The target is a phosphoesterase from Bacillota, or possibly one domain of it. The binding site combines a helix bearing polar and charged side chains, neighbouring loops, and a tyrosine and a tryptophan on strands.

Target sequence: MRILVLSDTHGNMVETYLEKINSDGNFDMFIHCGDCCKDVPIISKTINVDKYINVNGNCDRGIEANDIEQVTIGNKKFLITHGHNFGVKRDLEELKRYAENQDIDVVLFGHTHKSYSKYENGILYFNPGSACLPTFGNYSYGILTIEDGKVFDEIIEW

The starting design is an 84-residue minibinder: QSSPPSAKEIRIAYRRARQYESEINSLLLMGKAGNYKETIKRLKALRKRVLNDPTLVMENIRRITLEMIDFLLSLNEAKLKAAQ

Here is the predicted structure of the unmutated complex.
Amino acid sequence: MRILVLSDTHGNMVETYLEKINSDGNFDMFIHCGDCCKDVPIISKTINVDKYINVNGNCDRGIEANDIEQVTIGNKKFLITHGHNFGVKRDLEELKRYAENQDIDVVLFGHTHKSYSKYENGILYFNPGSACLPTFGNYSYGILTIEDGKVFDEIIEW
Amino acid sequence: QSSPPSAKEIRIAYRRARQYESEINSLLLMGKAGNYKETIKRLKALRKRVLNDPTLVMENIRRITLEMIDFLLSLNEAKLKAAQ
């Protein structure tokens, strides 16, 4: 199972970048970690992936999606959040404590506009970074592959 | 070593990058329409303009813009070869 992970698109997804993502193709589903929910249907249609999960970011108006999603995908328990309510720009400690109390295998977050991928106490913490043109830093997106009960992660940067 | 770019210079560079993105998107559409030779020609010219543009004072912005162009060059060159 191949999962595309995006975040922080801010209504500024460039068609060429979507074409680049599409060249990595054969995604079974798409996850968007917030900012902004309005981008999700456009992205889903463009990359031709109709199965998706998204959450509100801090720039969303709060009625478009849930702030947190907990779902099981390929026998792995996912916690999906934008992360702004956990103070992730400061550090990950509040998010880590929450995830450790919830029997979580994978935490997906955004908000920082910085890619991140690290295992800690058996939990993968994964931020795909920002998929819009940055003032400073990188474009990035994530790919998660679930195979034989294992999670493989990749961050693609431009 | 030159001094860091001013806030005004950064705003100009960002605006220029968005203008290049619009041009790049037009060339993406031209290539999708099957005009591979013309698309490649225009992408090469655009690449030269971006490489030499003194207003792109942030190297990450120049690099990202060139990556978009190089991706489309690679895509159209492969399609042109397959069509021959």

All structures and binding effects described here come from computational prediction rather than experiment.

The binder reaches the site with its first and third helices. On helix 1, I24, N25 and L28 lie against the target helix, and K32 forms a salt bridge with target E19. On helix 3, I64, M68 and F71 cover a surface that includes target Y139 and W158. Each variant is made from, and compared with, the parent sequence, meaning the best design so far.

The first variant combines L28N, R63K and L75F, and is predicted to destabilize the complex greatly. In the parent, binder L28 rests on target E15 and E19, R63 hydrogen-bonds to target N138 and the W158 backbone, and L75 only grazes target E19. The variant cannot be placed reliably on the target, so its contacts offer no explanation.

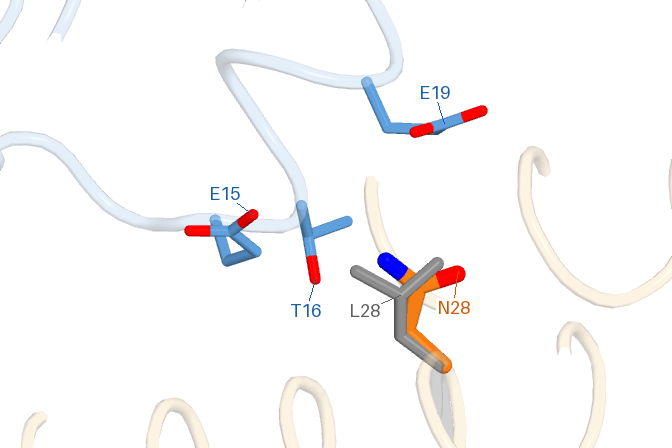
L28N near target E15, T16 and E19, with the variant overlaid on the parent's pose, the old side chain gray, the new one orange and target residues blue. These views use one predicted model apiece and draw its polar contacts as dashes; the text goes by what most predictions agree on, which may be fewer bonds.

With E21H and E67K, the modelled interaction gets stronger. Binder position 21 shifts from target V14 to L133, position 67 stays against target W158, and binder R18 loses its hydrogen bond to target N12. Both swaps remove a carboxylate beside a hydrophobic residue, which may suit this surface, though their effects cannot be separated. This becomes the parent sequence.

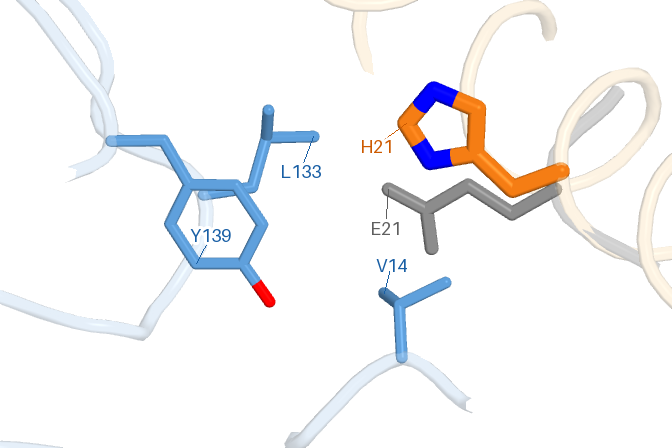
E21H with target V14, L133 and Y139.

F71W, on its own, is predicted to destabilize the complex. The larger ring on helix 3 keeps target E19, K20 and W158 and trades S23 for T16. Elsewhere, binder L28 loses target E15 and binder I61 loses target L133, suggesting that fitting tryptophan into this particular parent disturbs other packing.

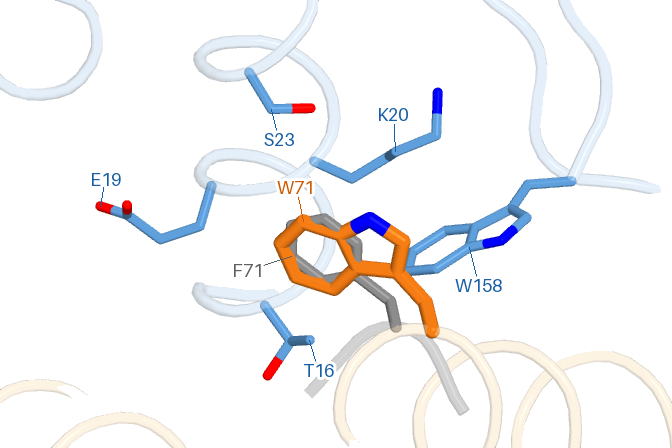
F71W among target T16, E19, K20, S23 and W158.

Y14R, I61V and F71M together weaken the modelled interaction. The parent's Y14 hydrogen-bonds to the target loop at P134 and T135, its I61 touches target L133, and its F71 spans the target helix and W158. Two aromatic rings disappear at once, but the variant's placement is too uncertain to show what replaces their contacts.

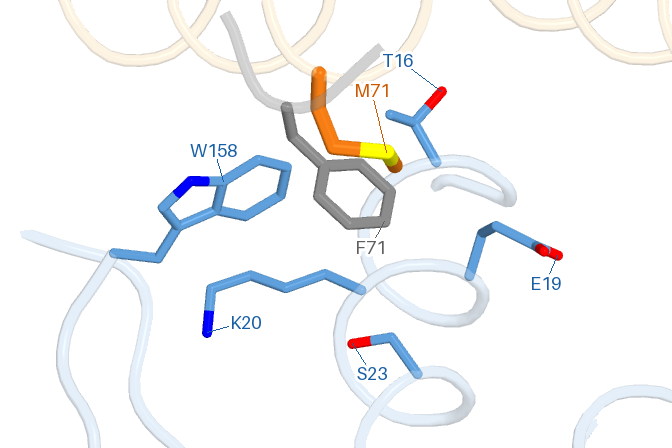
F71M beside target T16, E19, K20, S23 and W158.

The combination of L29Y, I64F and F71W is predicted to stabilize the complex greatly. Binder L29 had no consistent partner, whereas Y29 lies against target E15 and hydrogen-bonds to it. Binder F64 keeps target Y139 and exchanges L133 and P134 for Y17 and W158, joining a cluster of aromatic rings. Binder W71 again reaches target T16, while N25 and N60 gain hydrogen bonds to the target backbone and H21 moves to target V14.

Since F71W alone was unfavorable, its companions either outweigh it or change how it fits. All three swaps enter the parent sequence.

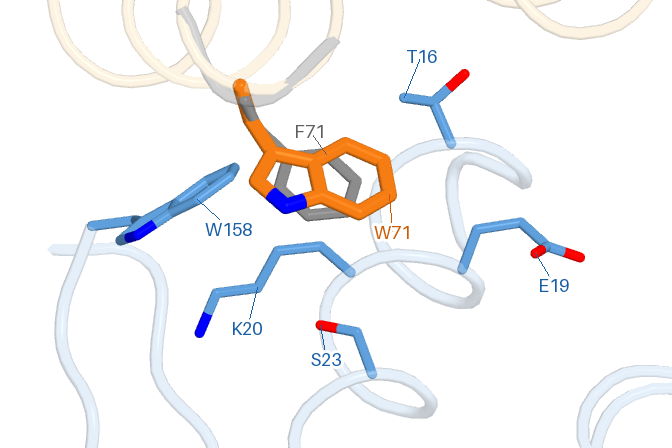
F71W in this triple variant, with target T16, E19, K20, S23 and W158.

Pairing I61F with L72Q makes the modelled interaction much weaker. On helix 3, position 61 goes from brushing target Y139 to contacting L133 and T135, and Q72 adds a hydrogen bond to target T16, which leucine simply rested against. These added contacts do not explain the decline.

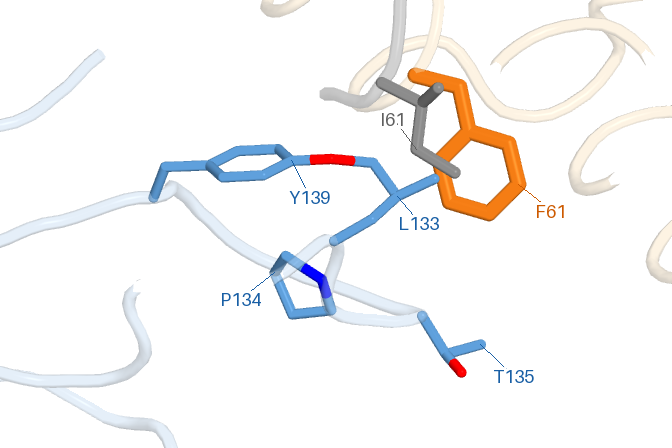
I61F near target L133, P134, T135 and Y139.

Y14R, N25Q and K67E are predicted to destabilize the complex sharply. Binder R14 stays on target L133 and bonds to its backbone, but the longer Q25 bonds to target E15 in place of the asparagine's hydrogen bonds to T16. Binder E67 still touches target W158, while W71 loses it. The altered bonding and the returning negative charge are both plausible costs.

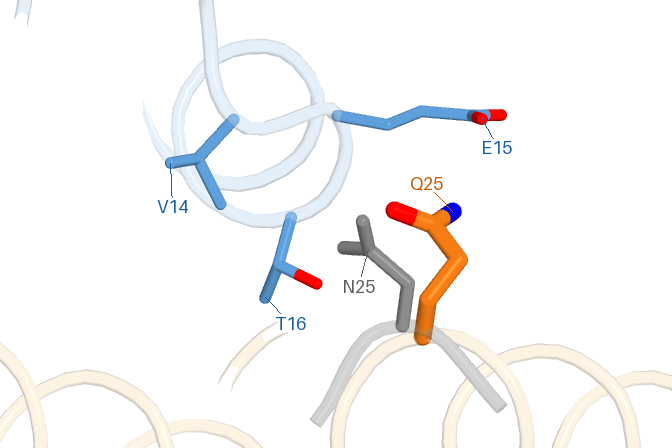
N25Q with target V14, E15 and T16.

When M68Q accompanies W71F, the modelled interaction gets far weaker. Binder Q68 hydrogen-bonds to target T16 but gives up methionine's contacts with target V14 and Y17. The smaller F71 no longer reaches T16, and binder N25 loses its bonds to that residue too. A polar amide may be poorly suited to the largely hydrophobic surroundings of position 68, although this pair does not isolate it.

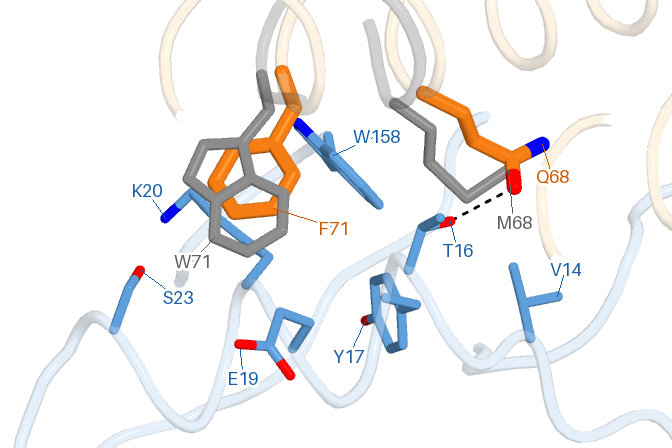
W71F and M68Q with target V14, T16, Y17, E19, K20, S23 and W158.

A variant carrying I24Q, N25S and R63L is predicted to destabilize the complex severely. Binder Q24 replaces nonpolar packing on target T16 with a hydrogen bond, S25 bonds to target E15 instead of T16, and L63 cannot make arginine's bond to target N138. Binder W71 and L72 also leave T16, so looser packing around that threonine may contribute.

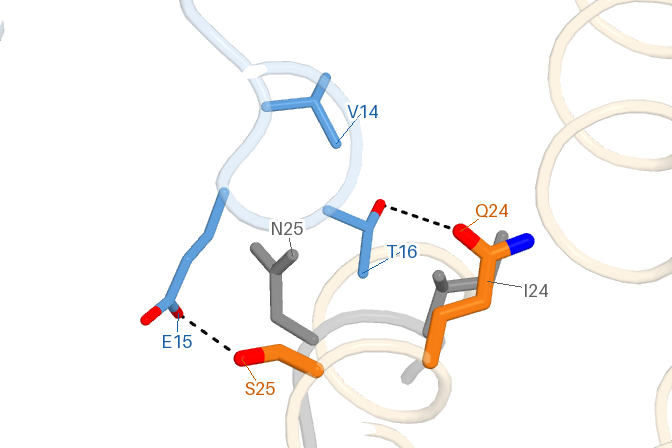
N25S and I24Q beside target V14, E15 and T16.

The single swap Y29M leaves the modelled interaction much weaker. The binder's tyrosine both touches and hydrogen-bonds to target E15, while methionine finds no lasting partner. The effect belongs to this swap, but that does not establish the lost contact as its cause.

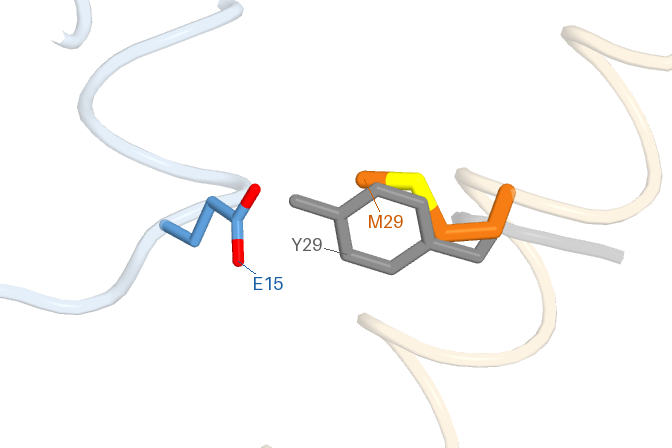
Y29M near target E15.

M68L is predicted to stabilize the complex. Leucine keeps methionine's contacts with target T16, Y17 and W158 but lets go of V14, and binder L72 eases away from T16. Nothing new is contacted, so perhaps the branched, less flexible side chain simply fits this hydrophobic spot better. L68 joins the parent sequence.

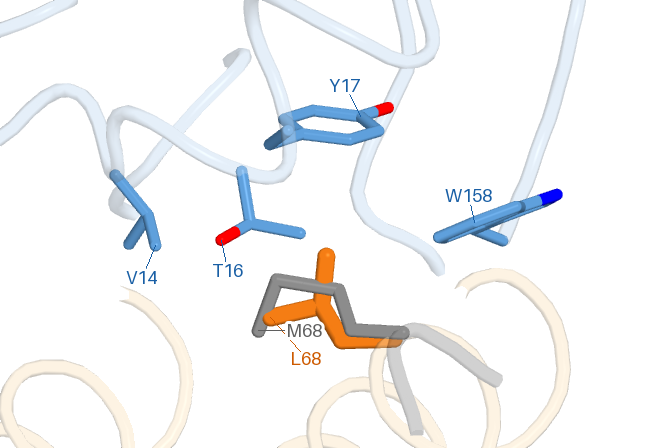
M68L among target V14, T16, Y17 and W158.

With A17S, the modelled interaction is essentially unchanged. Neither alanine nor serine at this helix 1 position engages the target consistently, which probably explains why the extra hydroxyl matters so little. The parent keeps alanine.

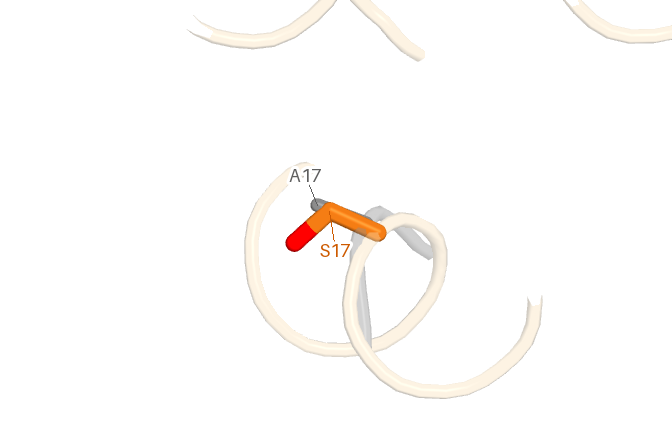
A17S, with no target residue near enough to be drawn.

Y29A is predicted to leave the stability of the complex about the same. Alanine loses the tyrosine's contacts with target E15, while neighbouring binder L28 gains one there. The hydrogen bond therefore looks dispensable, at least in this parent, and its loss is an incomplete account of Y29M. Compensation by L28, or the presence of L68, could explain the difference. Y29 is retained.

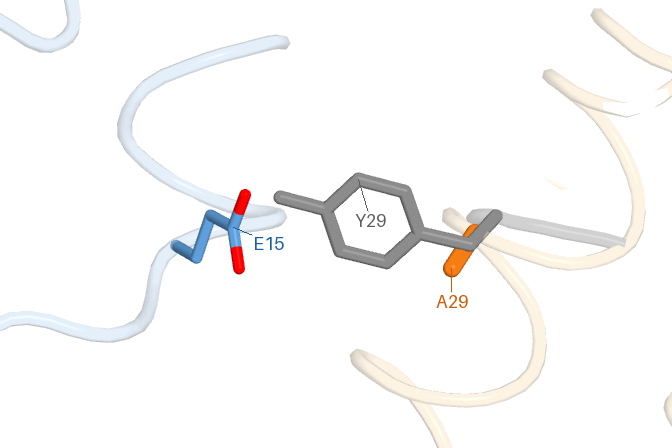
Y29A near target E15.

R63Q, F64Y and L72T, all on helix 3, make the modelled interaction far weaker. Binder Q63 loses the hydrogen bond to target N138, Y64 keeps its aromatic neighbours and adds target V14, and position 72 remains only marginally in touch with target T16. Losing arginine or burying a new hydroxyl could each be costly.

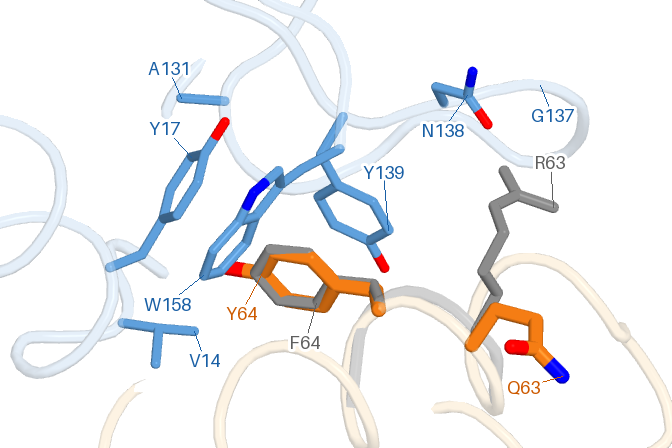
F64Y and R63Q with target V14, Y17, N138, Y139 and W158.

Together, I24T, N60Y and F64M are predicted to destabilize the complex greatly. Binder T24 adds hydrogen bonds to target T16, and position 60 moves from target G137 to F136 and the T135 backbone. Meanwhile, binder M64 loses target Y17 and binder W71 loses target W158. The new polar contacts may fail to make up for a disrupted aromatic cluster.

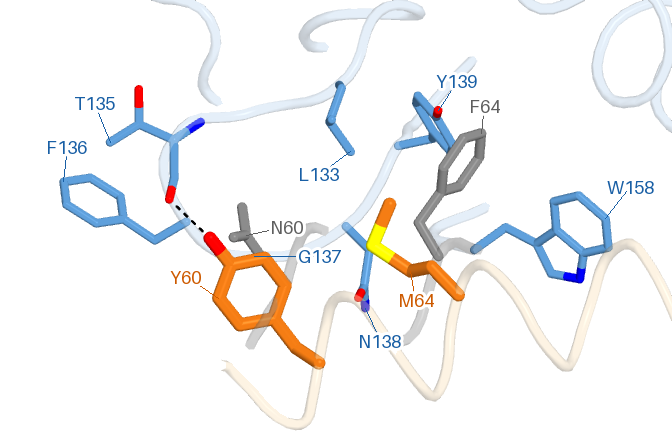
N60Y and F64M near target T135, F136, G137, Y139 and W158.

After Y14Q, A17S and N35F, the modelled interaction holds roughly steady. Binder position 14 loses its contact with target L133, while position 17 and loop position 35 have no persistent target partner before or after. That L133 contact seems to contribute little, and none of these swaps is kept.

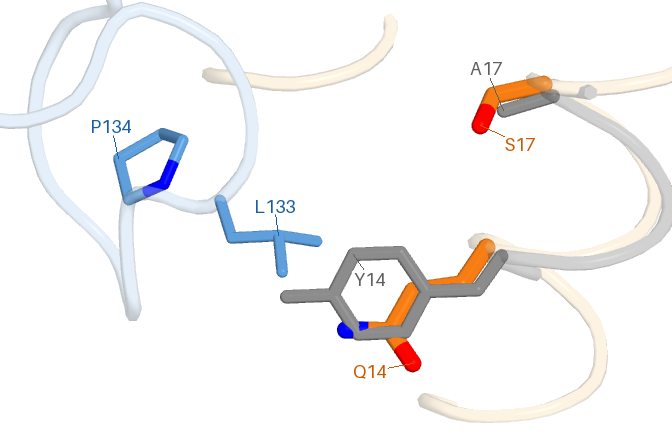
Y14Q and A17S with target L133 and P134.

The best design overall carries E21H, L29Y, I64F, E67K, M68L and F71W. Its interface is confidently predicted, and its modelled interaction is much stronger than that of the starting design.

Final sequence: QSSPPSAKEIRIAYRRARQYHSEINSLLYMGKAGNYKETIKRLKALRKRVLNDPTLVMENIRRFTLKLIDWLLSLNEAKLKAAQ

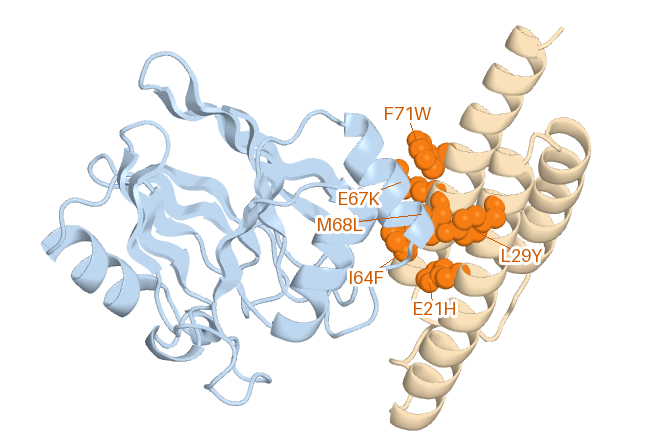
The whole final complex, with the target pale blue, the binder pale orange and side chains that differ from the start shown as orange spheres.

Against this target, the predictions favor a hydrophobic face on binder helix 3: phenylalanine at 64 among target Y17, Y139 and W158, leucine at 68 against target T16, Y17 and W158, and a large aromatic at 71 spanning the target helix and W158. Only leucine's benefit is shown in isolation, and tryptophan at 71 is favored only in the company of F64 and Y29.

Around that core, the favored design holds target T16 with nonpolar I24 and the short amide of N25, pairs K32 with target E19, and hydrogen-bonds to target G137 and N138 through N60 and R63. Histidine at 21 and lysine at 67 are preferred, as a pair, over glutamates. Binder positions 17 and 35 appear tolerant, and position 29 accepts tyrosine or alanine but not methionine.

The predictions argue against making binder positions 24, 68 or 72 polar, placing arginine at 14, or replacing N25, R63 or F64, though each of these warnings comes from combined swaps. They also discourage trading the core's packing for extra hydrogen bonds, since several variants gain such bonds while the modelled interaction gets much weaker.